How do you grip a surface that mixes acids, amides and greasy side chains? That is the problem posed by a mostly helical site on a TPR-repeat-containing protein from Staphylococcus aureus, a putative component of menaquinone-cytochrome c reductase. A binder has to cover the nonpolar patches without stranding the polar groups between them.

The target sequence: MEDIYKLIDDINLQKLENLDSRVNEAITTDNDDALFILGETLYNFGLMPQGLEVFRVLYHKYPDESELLIYLLKV

The starting nanobody: QVQLVESGGGLVQAGGSLRLSCAASGSIFSNYVVGWYRQAPGKQRELVAAINGRGRTVYADSVKGRFTLSRDNAKNTVYLQMNSLKPEDTAVYYCNVVIGGQYWGQGTQVTVSS

Here is the predicted structure of the unmutated complex.
């Protein structure tokens, strides 16, 4: 149901209704490039709990991906 | 402060090609998602494509297979190659980056005649 492209578009337009449920549905996608972009979009807008959730999912798949360290090691 | 400059727009016949550029002040593109948006008269601005610092991309279904987004980090520039253009692609095209706040370029007009 959730189109990850539409979710990214809505975030960029500040249409944030039901964000948590939409992110939770989007993380089930097989499109990892879109997931990376979703996570980065969330972080860039300051939506940190949601962005971290996306990056934790990606980290489970790709624990050696250095791109994720930028986001997961922030304290 | 970030300034974005789009270029490459113009008038082209249907089936033709254009290449849009988005250049930014500073070296900010290597770490951030850059998006291309378009807005036709009377319509909402819509995302066309986005690219991250590692070259990962997403595309709207309406442009997939026809448009290609790429980046040149040395020039701090993102390119949108638009092929097989259709009259419905007519719009002002904007590039965008979010760094604490949203930054938009001035827009470049693309007009596709039939």
């Amino acid at each position: 149901m959730e189109d990850i492209y539409k979710l990214i578009d809505d975030i960029n337009l500040q249409k944030l209704e039901n964000l948590d449920s939409r992110v939770n549905e989007a993380i089930t996608t097989d499109n990892d490039d879109a997931l990376f972009i979703l996570g980065e979009t969330l972080y860039n807008f300051g939506l940190m709990p949601q962005g971290l959730e996306v990056f934790r999912v990606l980290y489970h798949k790709y624990p050696d991906e250095s791109e994720l360290l930028i986001y997961l090691l922030k304290v | 402060q970030v300034q974005l400059v789009e270029s490459g727009g113009g008038l082209v016949q249907a089936g033709g090609s254009l290449r849009l550029s988005c250049a930014a002040s500073g070296s900010i593109f290597s770490n951030y998602v850059v998006g291309w948006y378009r807005q036709a008269p009377g319509k909402q601005r819509e995302l066309v494509a986005a690219i991250n610092g590692r070259g990962r991309t997403v595309y709207a279904d309406s442009v997939k297979g026809r448009f290609t987004l790429s980046r040149d980090n040395a020039k701090n520039t993102v390119y949108l190659q638009m092929n097989s253009l259709k009259p419905e692609d007519t719009a002002v095209y904007y590039c965008n980056v979010v760094i604490g706040g949203q930054y938009w370029g001035q827009g470049t007009q693309v007009t596709v005649s039939s």

Numbering runs sequentially along each chain, with no antibody scheme, and every mutation is in the binder. However plausible, the structures and binding effects here are computed, not measured.

## Round 1: CDR1 and CDR2

What does N31D+V58I do? Predicted affinity increases, making this the working design. Ile58 keeps valine's packing against target Ala34 and Ile37 and also reaches Tyr5. Position 31 has no steady contact before or after, so the larger nonpolar side chain is the likelier cause, though neither mutation is tested alone.

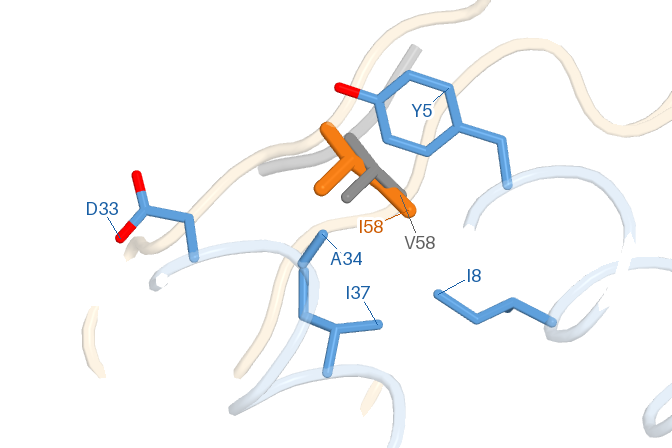
V58I, with the old side chain gray, the new one orange, and target residues including Tyr5, Ala34 and Ile37 blue. Each close-up shows one of several predicted models, with close polar atoms joined by dashes; the discussion ignores those that don't recur across predictions.

## Round 2: Hydroxyls and an acid

How does Y32D+T57S+I58Y+V98T fare? The predicted effect is strongly negative, and no reliable pose emerges. Ile58 and Val98 had both covered nonpolar target surface, the latter at Phe45, which a bulky tyrosine and a polar threonine may suit less well.

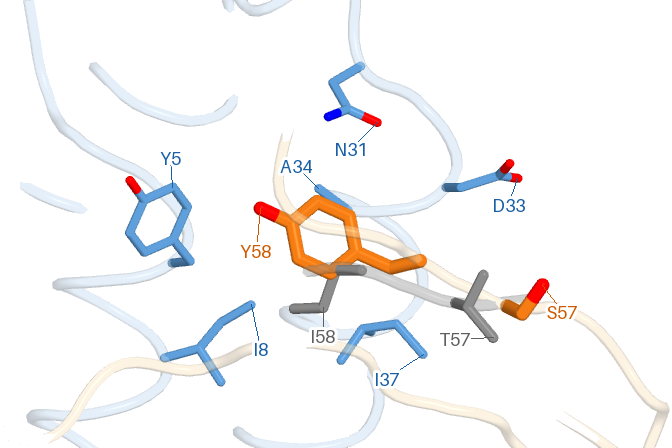
I58Y and T57S near target Tyr5, Asp33, Ala34 and Ile37.

## Round 3: Arg56 and CDR3

What about R56L+I99V+G100Q+Q102K? Predicted affinity decreases sharply, leaving the binder's placement uncertain. Leucine cannot make Arg56's salt bridges to target Asp33, Glu65 and Glu67, and replacing Gln102 risks a hydrogen bond to the target's Asn12 backbone. Either could contribute.

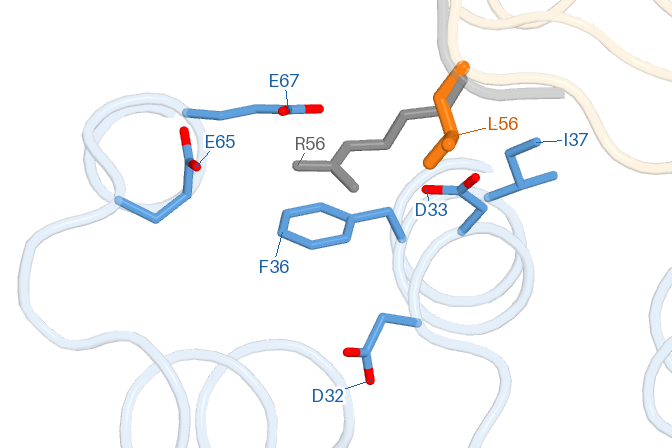
R56L laid onto the earlier pose, beside target Asp33, Phe36, Glu65 and Glu67.

## Round 4: Serine at 99

Does I99S alone matter? Yes, the modelled interaction gets weaker. Ile99 has no steady target contact, while serine grazes target Asn44. Binder Tyr37 also stops packing against target Asp9, but the local contacts do not explain the result.

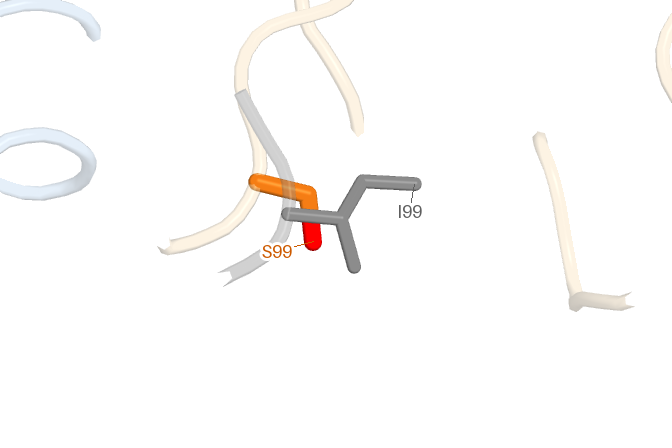
I99S, with no target residue close enough to draw.

## Round 5: Two tyrosines and a charge

What follows from Y32T+R54E+I58V+Y59G? It is predicted to diminish binding greatly, with no dependable pose. R54E puts an acid where arginine paired with target Glu65, plausibly causing repulsion, although the other mutations, which all shrink side chains at the interface, may share the blame.

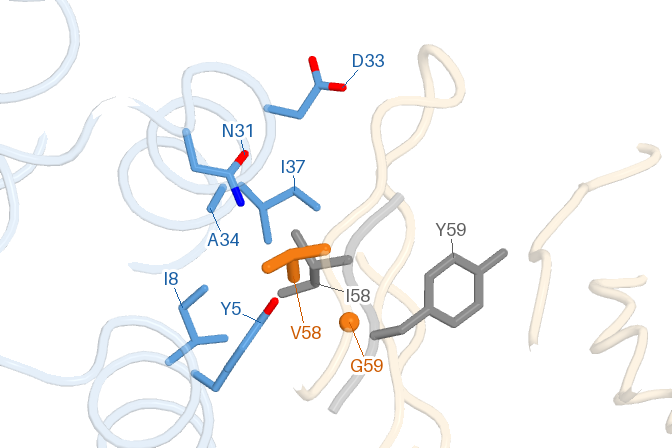
I58V and Y59G near target Tyr5, Ala34 and Ile37.

## Round 6: A ring at 98

How does V98F change things? It is predicted to boost binding and joins the working design. Valine lay against target Asn44 and Phe45, whereas phenylalanine rests on Asn12. Binder Gln102 loses its hold on target Asn12 and Phe45, but binder Val33 gains packing on target Ile37, and framework Tyr37 and the Leu47 backbone gain hydrogen bonds to target Asp9 and Tyr5, respectively. The ring seems to reseat the wider interface.

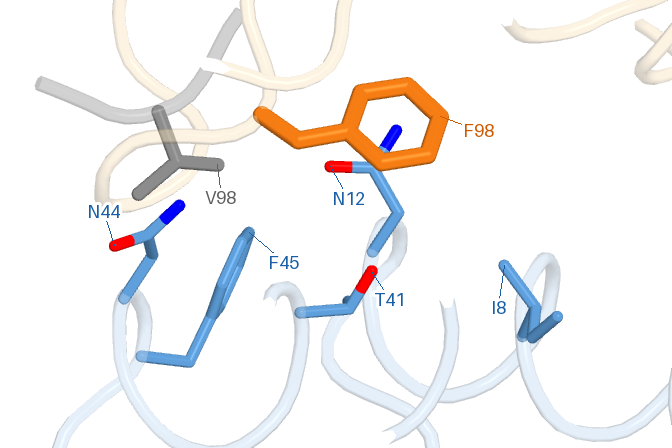
V98F among target Ile8, Asn12, Asn44 and Phe45.

## Round 7: Methionine and CDR3 charges

Where does I58M+F98V+I99K+G101D lead? The modelled interaction gets much weaker. Met58 loses isoleucine's contact with target Ala34, and neither new charge finds a steady partner. Val98 returns to target Asn44 and Phe45 while binder Tyr37 loses its hydrogen bond to target Asp9, suggesting that the reseating is partly undone.

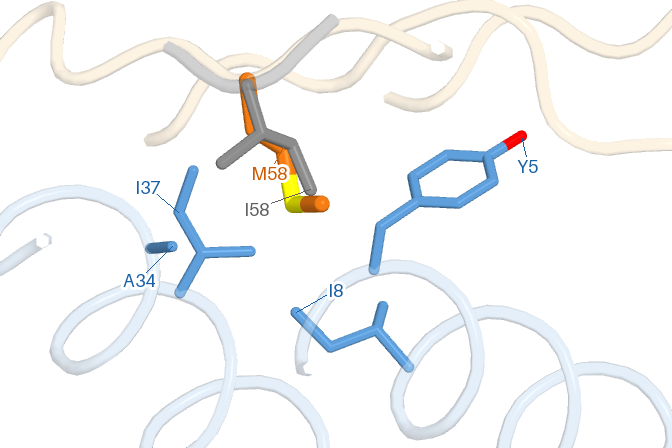
I58M beside target Tyr5, Ile8, Ala34 and Ile37.

## Round 8: Two acids in CDR3

What is the effect of N96D+I99E? Predicted affinity decreases steeply. Asp96 retains asparagine's hydrogen bond to target Asn12, and Glu99 stays peripheral. Farther off, binder Asn52 and Arg56 lose links to target Glu67 and Glu65, respectively. Burying a charge at 96 may be costly, but the contacts leave the cause open.

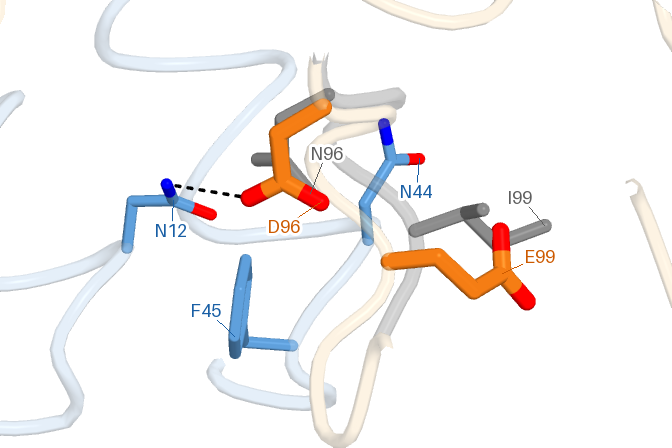
N96D and I99E near target Asn12, Asn44 and Phe45.

## Round 9: Two branched side chains

And R56L+F98V? The predicted effect is severely negative, with no convincing pose. Arg56's salt bridges and Phe98's ring are both removed. Since earlier designs dock with Val98, suspicion for the lost pose falls on Leu56.

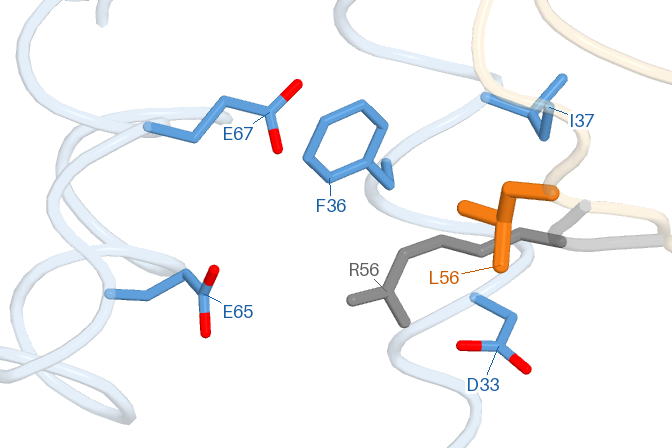
R56L beside target Asp33, Phe36, Glu65 and Glu67.

## Round 10: Smaller at 98 and 99

What happens with F98T+I99V? The modelled interaction gets far weaker. Val99 only skims the target, while Thr98 trades target Asn12 for Asn44 and Phe45. The Val33, Tyr37 and Leu47 contacts that the binder gained with Phe98 disappear, again suggesting that the ring supports them.

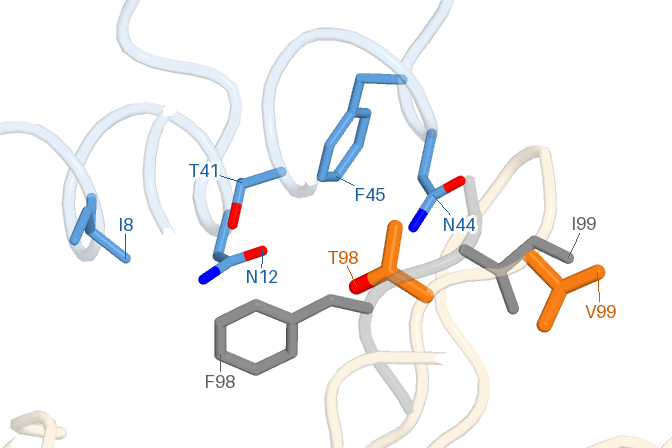
F98T and I99V near target Asn12, Asn44 and Phe45.

## Round 11: A ring at 56

What does R56Y do by itself? Predicted affinity decreases greatly, and no clear pose remains. Arginine packed against target Asp33 and Phe36 while pairing with the nearby acids. Tyrosine lacks that charge, and its rigid ring may fit poorly here.

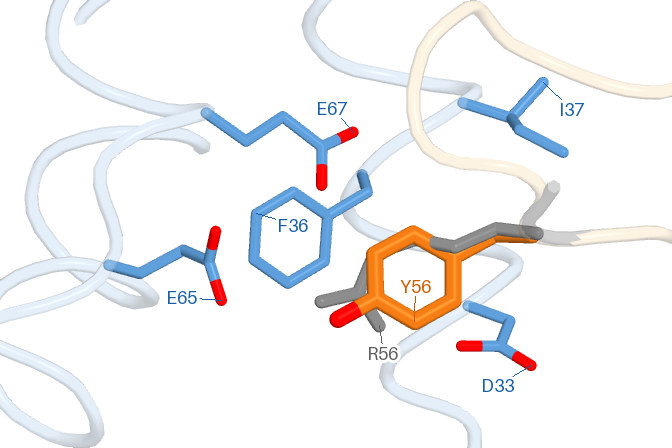
R56Y laid onto the earlier pose, near target Asp33, Phe36, Glu65 and Glu67.

## Round 12: Proline and glutamate

How about Y32P+A50E? The pair is predicted to diminish binding sharply, and the binder cannot be placed reliably. Proline removes the ring lying against target Asn44 and may distort CDR1. Glutamate adds a charge where Ala50 brushed the target's nonpolar Ile37.

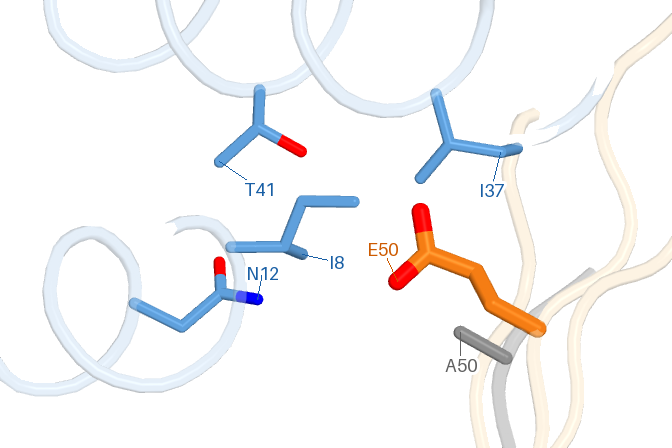
A50E near target Ile8, Asn12, Ile37 and Thr41.

## Round 13: Tryptophan and glutamate

What comes of Y32W+T57E? The predicted effect is strongly negative, with the pose unresolved. Tryptophan may be too bulky for Tyr32's place against target Asn44, or Glu57 may repel target Asp33, which threonine lightly touched.

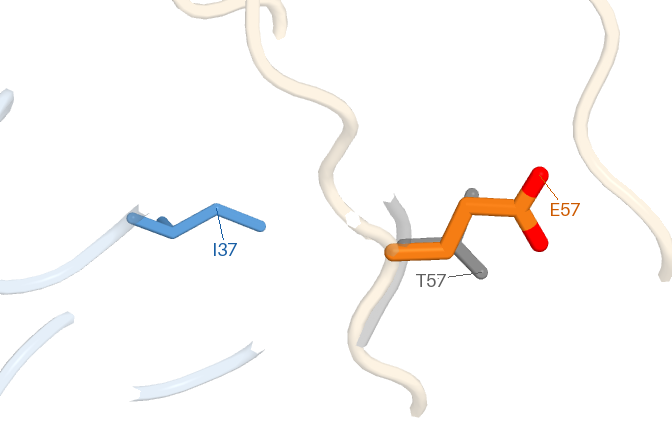
T57E laid onto the earlier pose, beside target Ile37.

## Round 14: Nonpolar swaps

How does A50V+I58L+F98W+I99L compare? Predicted affinity decreases. Val50 makes fuller contact with target Ile37, but Leu58 loses isoleucine's packing on target Ile8 and Ile37. Trp98 leaves target Asn12 for Asn44 and Phe45, hydrogen bonding to the Asn44 backbone. Shape appears to matter as well as greasiness.

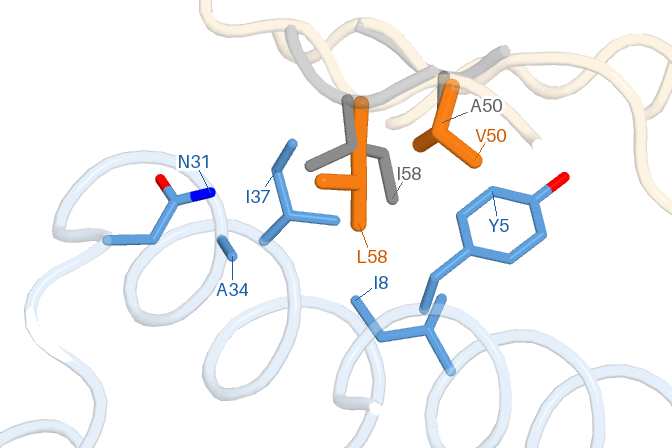
I58L and A50V near target Tyr5, Ile8, Ala34 and Ile37.

## Round 15: Positions 32 and 96

What does Y32F+N96E bring? The modelled interaction gets much weaker. Phe32 still lies against target Asn44, but Glu96 touches target Asn12 without asparagine's hydrogen bond. Framework hydrogen bonds to target Tyr5 and Asp9 also vanish, though binder Arg45 gains a salt bridge to that aspartate. This points tentatively to Glu96.

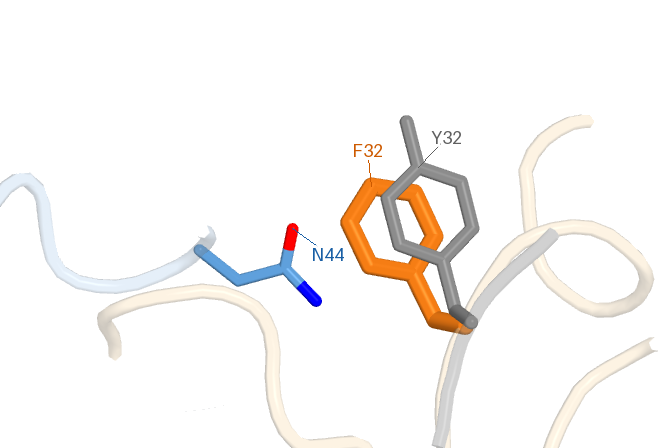
Y32F beside target Asn44.

## Round 16: CDR2 and CDR3

What about R56M+T57A+I99S+G100E? Predicted affinity increases, and all four enter the working design. Met56 gives up arginine's salt bridges but keeps its packing on target Asp33 and Phe36, while binder Arg54 gains a salt bridge to target Glu67 and packing on Phe36. A flexible, unbranched chain may therefore matter more than charge at 56, which would fit the leucine and tyrosine results.

Glu100 rests against target Phe45, which glycine only grazed, while Ala57 and Ser99 touch the target lightly. I99S was unfavorable alone, so its effect may be outweighed or altered here. No single mutation can claim the gain.

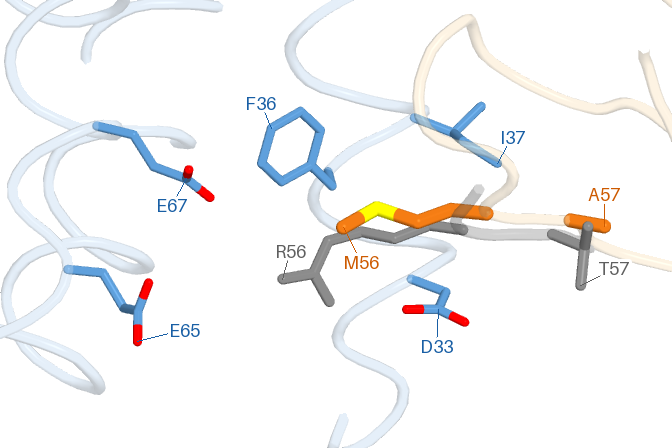
R56M and T57A near target Asp33, Phe36, Ile37 and Glu67.

## Round 17: Rearranging acids

How does D31E+Y59F+S99D+E100A turn out? It is predicted to diminish binding heavily, with no trustworthy pose. Alanine removes most of the side chain that covered target Phe45. The other positions made only glancing contacts, but their effects cannot be separated.

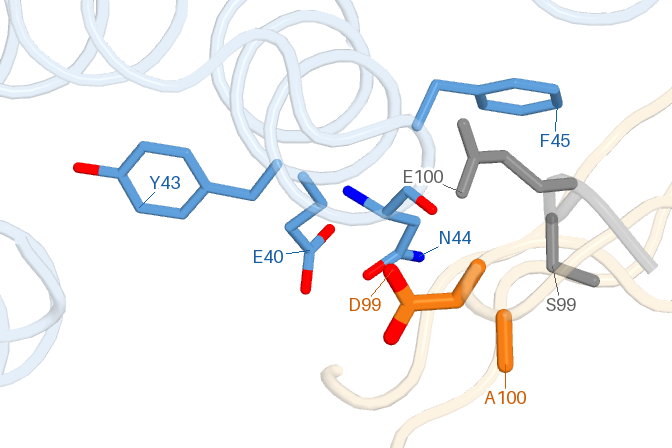
S99D and E100A laid onto the earlier pose, near target Glu40, Asn44 and Phe45.

## Round 18: Aspartate at 98

What does F98D do? Predicted affinity decreases drastically, and the pose becomes uncertain. Phe98 now packs against target Ile8 and Asn12, a spot that a short, charged aspartate probably cannot fill and would pay to enter by shedding water.

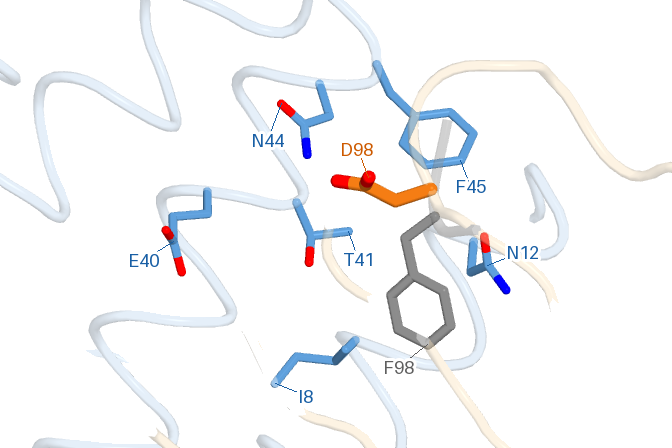
F98D laid onto the earlier pose, among target Ile8, Asn12, Thr41 and Phe45.

## Round 19: Threonine at 32

And Y32T alone? The predicted effect is strongly negative, with no credible pose. Threonine may be too short to replace the ring against target Asn44, or it may alter the shape of CDR1.

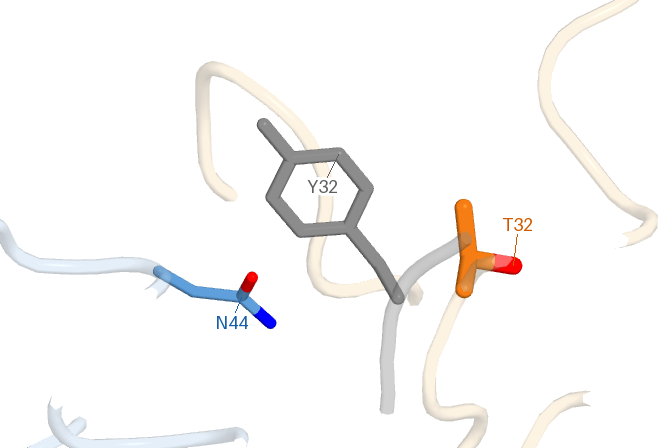
Y32T beside target Asn44.

## What the predictions favor

The best design comes from round 16 and carries N31D+R56M+T57A+V58I+V98F+I99S+G100E. Its interface is confidently modelled, and its predicted binding is far better than the starting nanobody's.

Its sequence: QVQLVESGGGLVQAGGSLRLSCAASGSIFSDYVVGWYRQAPGKQRELVAAINGRGMAIYADSVKGRFTLSRDNAKNTVYLQMNSLKPEDTAVYYCNVFSEGQYWGQGTQVTVSS

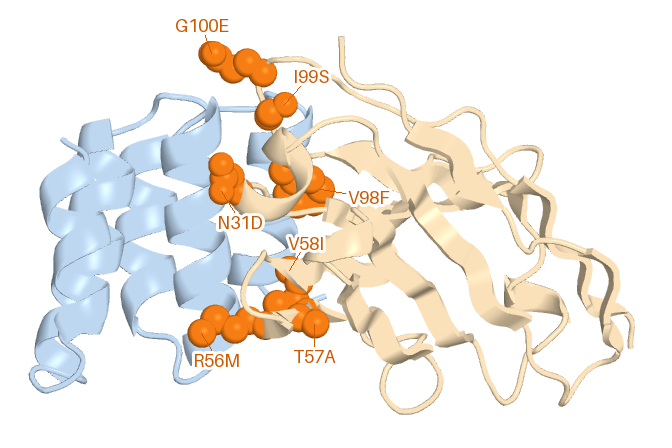
The final complex, with the target pale blue, the binder pale orange and the mutated side chains as orange spheres.

The predictions favor well-shaped nonpolar side chains on the binder: Ile58 against target Tyr5, Ile8, Ala34 and Ile37, Phe98 against target Ile8 and Asn12, and flexible Met56 against target Asp33 and Phe36. Binder Tyr32 and Glu100 extend the packing to target Asn44 and Phe45, respectively.

Polar partners complete the fit. Binder Arg54 pairs with target Glu67, while binder Asn52 and Asn96 hydrogen bond to target Glu40 and Asn12, respectively. The framework helps too, with Tyr37 bonding to target Asp9 and Asn12, and backbone groups holding target Tyr5.

On the binder, the clearest things to avoid are threonine at 32, tyrosine at 56 and aspartate at 98. Combined mutations also argue, less directly, against leucine at 56, acids at 54 or 96, and reshaping Ile58 or Phe98.